The starting design is a minibinder of 64 residues that lays two helices against its target, a peptidyl-prolyl cis-trans isomerase.

Target sequence: MLKRVAIVLGGLLISAHALANTMVEMKTNLGNIEIELYNNKAPISAKNFESYVKNNFYNGTIFHRVIPNFMIQGGGFETNMKEKATAAPIKNEASNGLANTRGTLAMARTSNPDSATSQFFINVADNNFLNASRTDAGYAVFGKVIKGMDVVDKIANVPTSTYGMHQNVPKQPVKIISVQIKSINTAK

Starting binder sequence: SKELKKEILKKMEEDFKNFIRRFFNQLKQNGGKLSPEQIKYAFQFLYQDFLEDMMKYLKILENQ

Predicted complex (target, then binder):
Amino acid sequence: MLKRVAIVLGGLLISAHALANTMVEMKTNLGNIEIELYNNKAPISAKNFESYVKNNFYNGTIFHRVIPNFMIQGGGFETNMKEKATAAPIKNEASNGLANTRGTLAMARTSNPDSATSQFFINVADNNFLNASRTDAGYAVFGKVIKGMDVVDKIANVPTSTYGMHQNVPKQPVKIISVQIKSINTAK
Amino acid sequence: SKELKKEILKKMEEDFKNFIRRFFNQLKQNGGKLSPEQIKYAFQFLYQDFLEDMMKYLKILENQ
């Protein structure tokens, strides 16, 4: 009887972890943003983001590139525009069928599709030209904002200027104070 | 050193070609029906990333 109960409980725990989406709270100096990660559809990108979160990598980084009606980008630079050293790049998951629509998070990268590390962006509009296609590898969506799109919109509309070669840099830094795993939820 | 220089220059050329190719491919997305504002965003998005890569390559060459 006790052995049968242990097996059932063990099975339930494994199933819950396999189906769970990670919930993340991002605290910024302009307000808080709650994010659901798509652990099942974007497992590489979601795990990569979680690793940076667990290491407090994003604490003290900024949204260094914000463009109204387009997107906000961050997670790679500190307030002095010094780029932080990252772990190895990851494979591009943009073929996962998730579109770059308003409120989604996607991995920033260089011209190499498999070059994403820590930097991400949040779409403030539907940006379908960023999706994977027959002719472009696209940008991998790995999560969405579930609360705080008003904060995202506020960030997108701050005054900006040029900093060296960087365009669309907030004149007053938009700081990521902390990013913390809030919960692990079973997918609806 | 000469081998590294050759490799870096080749990467710079490949990245420039990829930037141009990607820009026009993104313009052709959805049957080529991007608004002028979306065309600007596609260019700005790709151009900044291209410049950052070029500066990284130039730093490597400078340290040789």

On the binder's first helix, R22 forms a salt bridge with target D136, and Q29 reaches target F129. On the second, Y41 lies along the target's I67 to F70 stretch, F45 sits among target F70, M71, F121, L130 and Y139, and D49 pairs with target R65. Throughout, residues numbered up to 64 are the binder's, and those from 65 upward are the target's.

All structures and outcomes here are computational predictions, with no assay behind them. Each variant is built on the best design so far, the incumbent, and compared with it.

## Variant 1: position 44

The mutation Q to L at position 44 is predicted to be tolerated, with no real gain, and the incumbent stays. Both residues hydrogen-bond to target R65 through their own backbone, an interaction that needs no particular side chain.

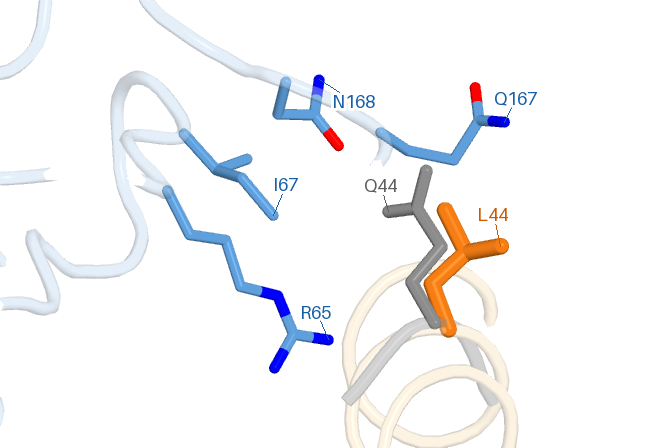
Q to L at binder position 44 near target R65, I67, Q167 and N168, with the old side chain gray, the new one orange and target residues blue. These views use one predicted model apiece and draw its polar contacts as dashes; the text follows the consensus of the predictions, so the two can differ.

## Variant 2: position 22

Changing R to F at position 22 is predicted to impair binding and is not kept. The arginine, although close to the positive target R109, makes a salt bridge with D136 and a hydrogen bond to Y139. Phenylalanine touches both partners but can form neither bond. Binder Q26 gains contacts with F129 and D136, apparently too little to compensate.

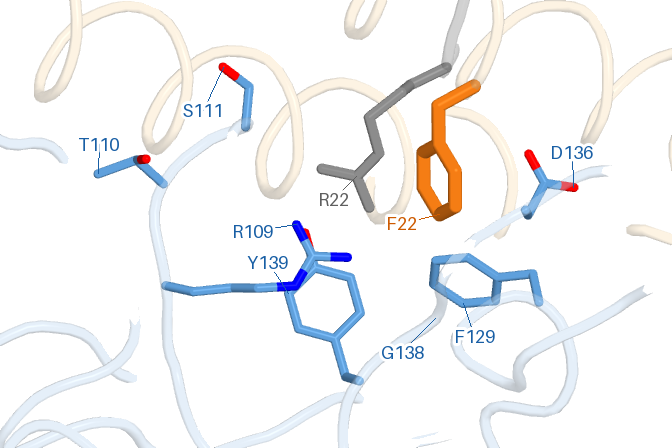
R to F at position 22, with target R109, D136 and Y139.

## Variant 3: positions 41 and 48

With Y to N at position 41 and Q to N at position 48, the design ranks far better and becomes the incumbent. Of the tyrosine's contacts along target I67 to F70, N41 retains only F70. N48 stays against R65 but lacks the glutamine's hydrogen bond to H166.

On the first helix, Q26 now bonds to the target's F129 backbone and Q29 to T135. The smaller side chains may let the binder settle differently, but neither mutation can be credited alone.

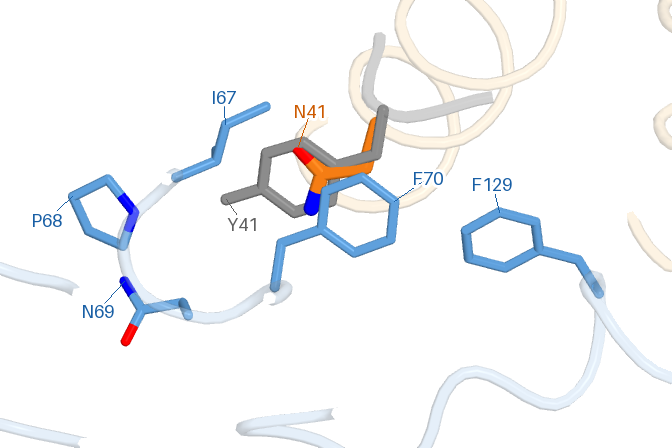
Y to N at position 41, with target I67, P68, N69, F70 and F129.

## Variant 4: positions 22, 42, 51 and 59

This variant combines R to A at position 22, A to K at position 42, L to T at position 51 and K to R at position 59. It ranks far worse and is dropped. New salt bridges join K42 to target D136 and R59 to E83, while T51 rests against M165. However, A22 has no lasting contact, and N25 and Q26 lose their hold on T135 and F129. A loosened first helix may outweigh the new charge pairs.

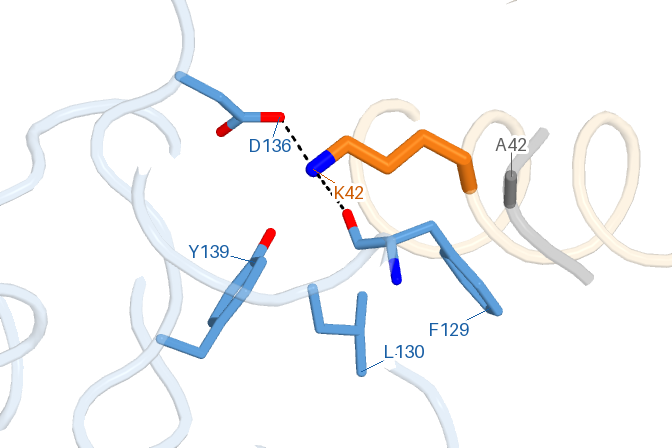
A to K at position 42, with target F129, L130, D136 and Y139.

## Variant 5: positions 25 and 49

Together, N to Q at position 25 and D to S at position 49 are predicted to be highly damaging, so the incumbent stands. Q25 touches target T135 as the asparagine did. In the incumbent, D49 lies against T110 and hydrogen-bonds to Y139. Serine bonds to the R109 backbone but loses Y139, making position 49 the likelier cause.

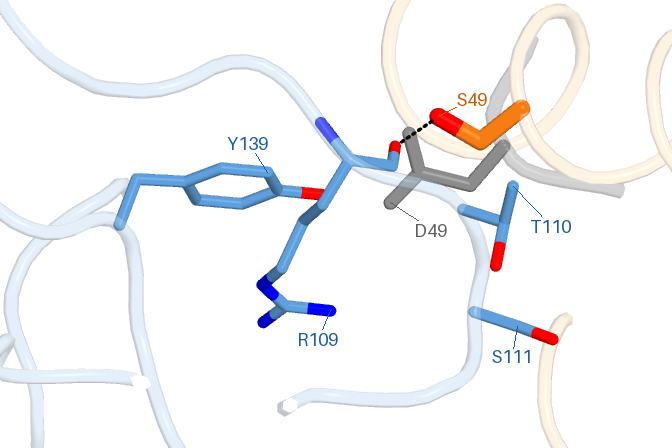
D to S at position 49, with target R109, T110, S111 and Y139.

## Variant 6: position 45

A change of F to D at position 45 ranks far worse and is discarded. Aspartate keeps contact with target F70, L130 and Y139, even hydrogen-bonding to the last, but loses M71 and F121. Burying a short, charged side chain in this largely nonpolar pocket probably costs more in lost hydration than the bond repays.

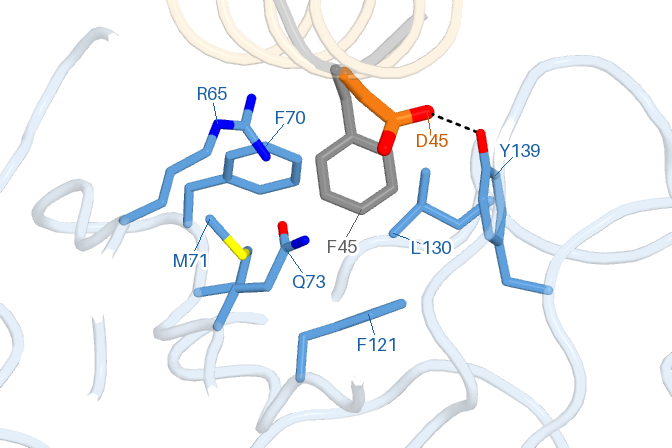
F to D at position 45, with target F70, M71, F121, L130 and Y139.

## Variant 7: position 45

The mutation F to Q at position 45 is predicted to improve binding and is carried forward. Like aspartate, glutamine touches target F70, L130 and Y139 and gives up M71 and F121, so those losses alone cannot explain the previous result. Glutamine is neutral and longer, and it hydrogen-bonds to R65. It seems to suit a pocket that has both nonpolar walls and a polar partner within reach.

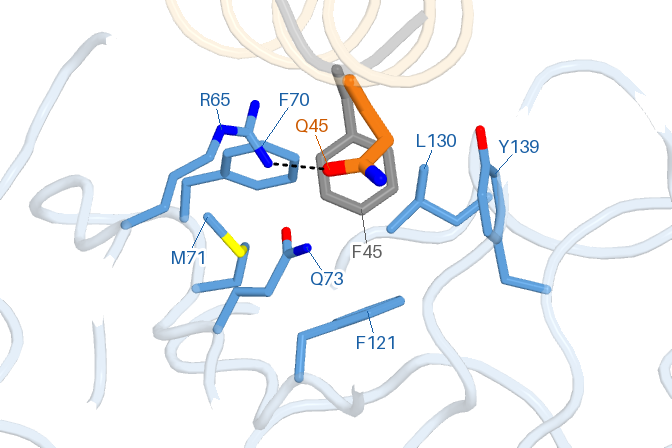
F to Q at position 45, with target R65, F70, L130 and Y139.

## Variant 8: positions 18, 44, 46 and 55

Here the mutations are N to I at position 18, Q to L at position 44, L to F at position 46 and M to R at position 55. The set is predicted to be advantageous and gives the new incumbent.

F46 lies against target Y139, which the leucine only grazed, and binder D15 gains contact with S111. I18 remains marginal, L44 keeps the backbone bond to R65, and R55 takes over the methionine's contacts with M165 and H166. Better aromatic packing is a plausible source of the gain, although no variant isolates it.

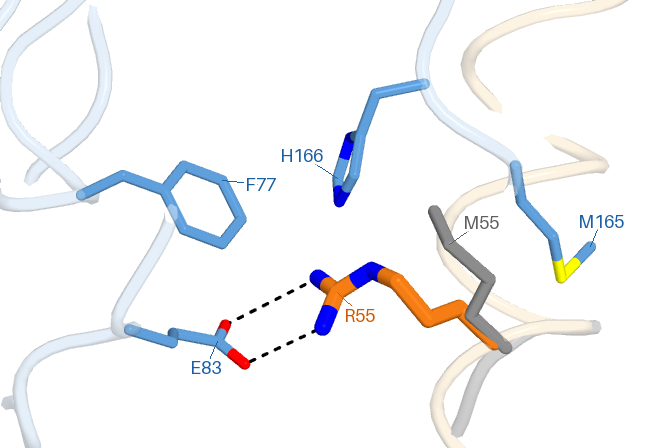
M to R at position 55, with target E83, M165 and H166.

## Variant 9: positions 41, 45, 52 and 53

The combination of N to A at position 41, Q to S at position 45, E to L at position 52 and D to A at position 53 ranks worse and is set aside. A41 preserves the asparagine's contacts, and L52 removes a negative charge near target E83. S45, however, bonds only to Y139, leaving R65, F70 and L130, while A53 cannot make the aspartate's hydrogen bonds to T110 and S111. Either loss could account for the decline.

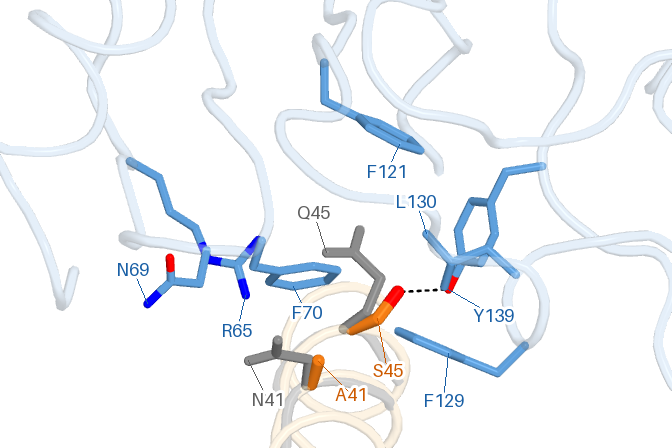
Q to S at position 45 and N to A at position 41, with target R65, F70, F129, L130 and Y139.

## Variant 10: positions 41 and 49

Pairing N to E at position 41 with D to N at position 49 is predicted to impair binding, and neither is retained. E41 still touches target F70 and F129, but puts a charge beside their rings. N49 keeps T110 and Y139, yet replaces the salt bridge that D49 now makes to R109 with a hydrogen bond to that residue's backbone. Since asparagine nearly matches aspartate in shape, the charge may matter here.

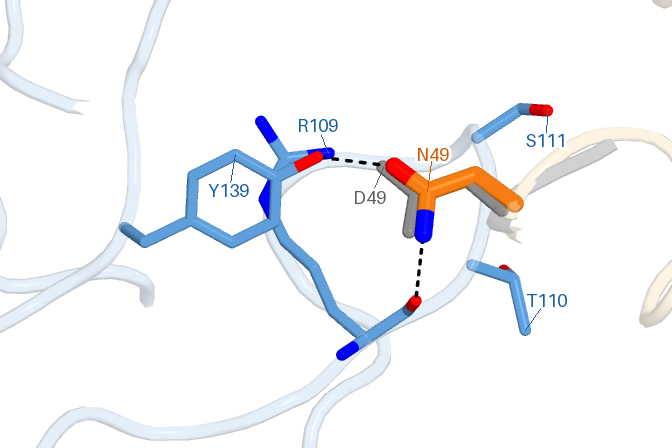
D to N at position 49, with target R109, T110 and Y139.

## Variant 11: positions 26 and 46

Introducing Q to K at position 26 and F to Y at position 46 is predicted to be tolerated, leaving the incumbent in place. Lysine reproduces the glutamine's contact with target F129 and its bond to that backbone. Y46 only brushes F129, D136 and Y139, which suggests that snug packing at 46 is not essential.

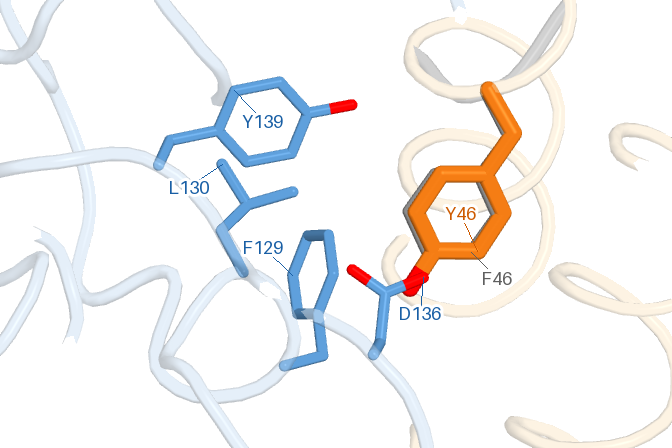
F to Y at position 46, with target F129, D136 and Y139.

## Variant 12: positions 22, 42, 55 and 58

A design carrying R to M at position 22, A to G at position 42, R to F at position 55 and L to Q at position 58 ranks far worse and is rejected. It cannot be placed reliably on the target, so its contacts offer no explanation. The mutations remove the charge that paired with target D136, put helix-weakening glycine beside F129, and alter residues that lay against M165. Any of these could contribute.

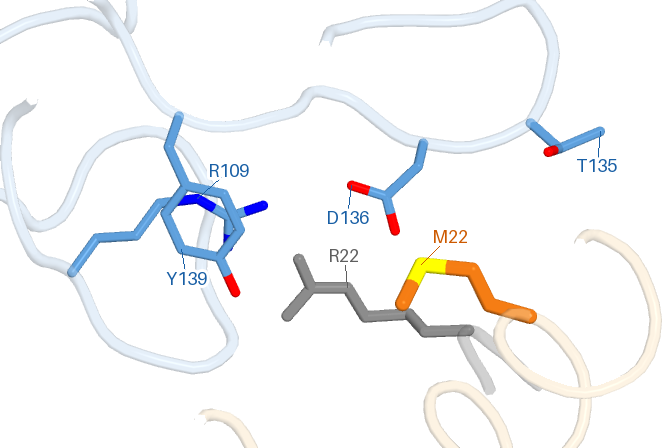
R to M at position 22, with the variant laid onto the incumbent's pose near target R109, T135, D136 and Y139.

## Variant 13: position 44

With L to E at position 44, the ranking is essentially unchanged, and leucine stays. The backbone bond to target R65 persists, and glutamate adds a hydrogen bond to N168. That bond may do little more than replace one to water.

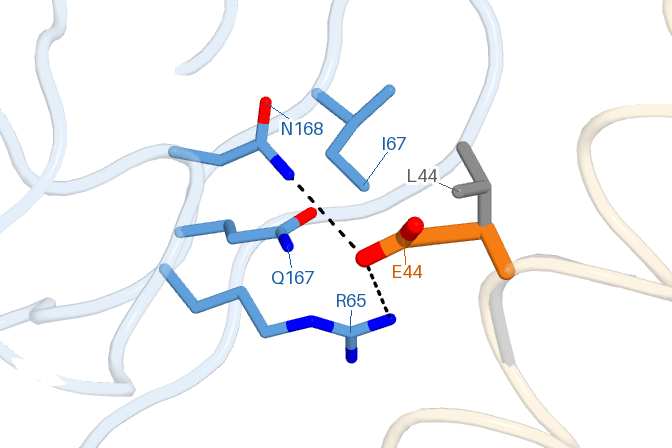
L to E at position 44, with target R65, I67, Q167 and N168.

## Variant 14: position 55

The mutation R to L at position 55 is predicted to be neutral and is not adopted. Leucine covers target M165 and H166 as arginine does, and binder L51 also comes against M165. This patch appears to need a hydrocarbon surface, with or without a charge at its tip.

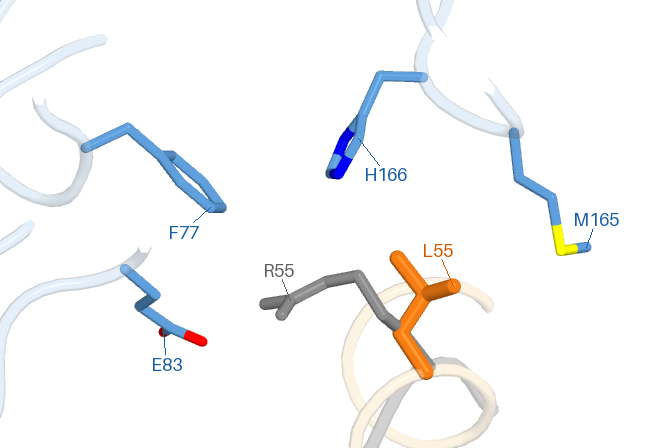
R to L at position 55, with target E83, M165 and H166.

## Variant 15: positions 26, 29, 46 and 49

Taken together, Q to M at position 26, Q to M at position 29, F to L at position 46 and D to L at position 49 are predicted to be damaging. The incumbent remains. Both methionines touch target F129, but the glutamines' hydrogen bonds to its backbone and to T135 disappear. L46 draws back from Y139, and L49 keeps T110 while losing R109 and Y139. Nonpolar contact seems a poor substitute for these polar links.

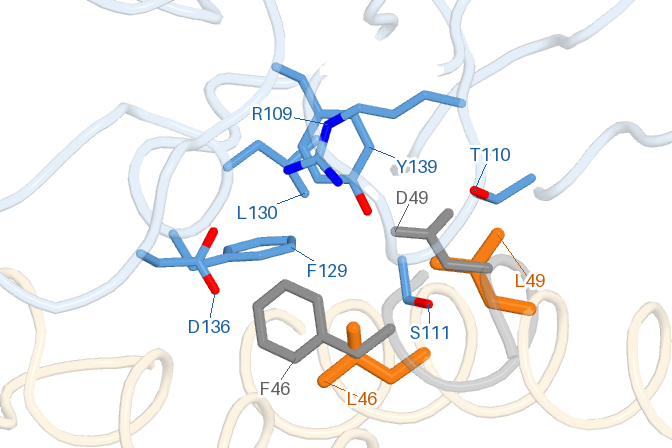
D to L at position 49 and F to L at position 46, with target R109, T110, F129 and Y139.

## Variant 16: positions 15, 18, 22 and 55

This variant brings D to N at position 15, I to A at position 18, R to L at position 22 and R to L at position 55. It ranks far worse and goes no further. Contact with target S111 fades at 15 and 18, and L22 touches D136 without a salt bridge or a bond to Y139. L55 only skims M165 and H166, but this mutation was tolerated alone, so suspicion falls on the first helix.

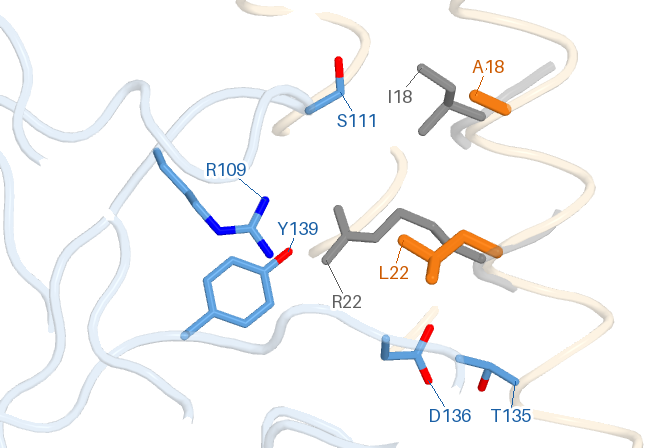
R to L at position 22 and I to A at position 18, with target R109, S111, D136 and Y139.

## Variant 17: position 44

Substituting L to F at position 44 leaves the ranking about level, and the incumbent is retained. Phenylalanine makes only glancing contact with target R65, and the backbone bond is no longer seen. Even that bond therefore seems dispensable.

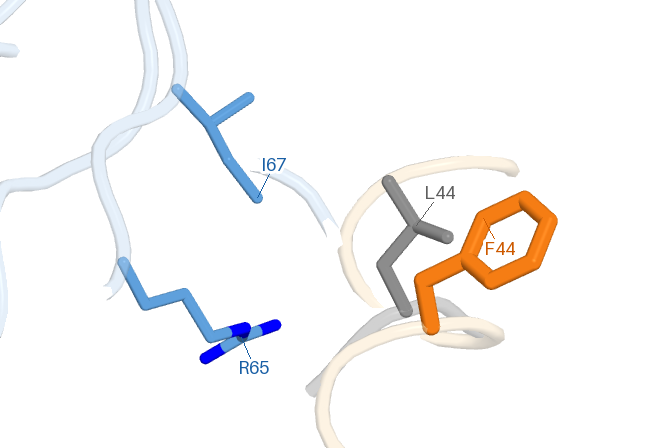
L to F at position 44, with target R65 and I67.

## Variant 18: positions 38 and 49

The pair Q to I at position 38 and D to Q at position 49 is predicted to impair binding severely and is not kept. Target F129 loses contact with both position 38 and binder L34. Q49 retains T110 and Y139 and bonds to the T110 backbone, but has no salt bridge to R109. Both changes may contribute.

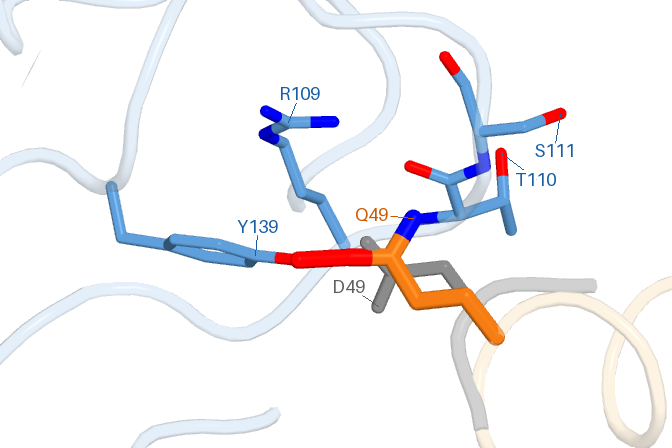
D to Q at position 49, with target R109, T110, S111 and Y139.

## The resulting design

The best design is variant 8, which ranks far better than the start and has a confidently predicted interface. It carries N41 and N48 from variant 3, Q45 from variant 7, and its own I18, L44, F46 and R55.

Final binder sequence: SKELKKEILKKMEEDFKIFIRRFFNQLKQNGGKLSPEQIKNAFLQFYNDFLEDMRKYLKILENQ

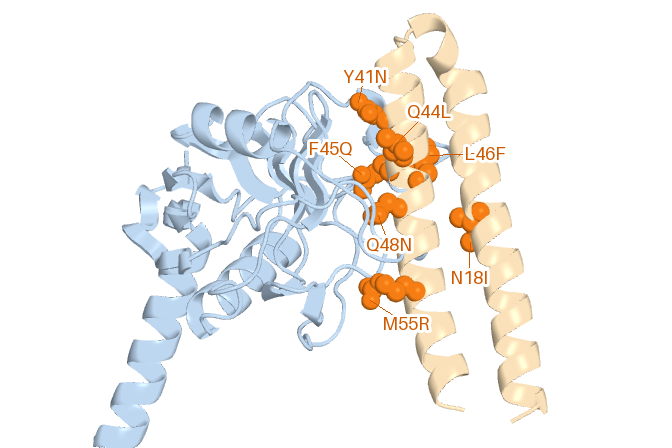
The final complex, with the target pale blue, the binder pale orange and side chains that differ from the start as orange spheres.

## What the target favors

The predictions favor a polar core at binder positions 22, 45 and 49. Arginine at 22 ties target D136 and Y139 to the first helix. Glutamine at 45 reaches R65 while lying against F70, L130 and Y139. Aspartate at 49 pairs with R109 and bonds to Y139. Every variant that replaces R22 or D49 ranks worse, although D49 is never changed alone.

Around this core, the predictions favor asparagines at 41 and 48, supported only as a pair, and hydrogen-bonding side chains at 26, 29 and 53, facing the target's F129 backbone, T135, and T110 with S111. An aromatic residue at 46 appears suitable. Position 55 accepts arginine or leucine against M165 and H166, and position 44 is indifferent to the residues tried.

The changes to avoid, on these predictions, are a nonpolar residue at 22, aspartate in the pocket at 45, loss of the negative charge at 49, and wholesale exchange of polar links for hydrophobic contact.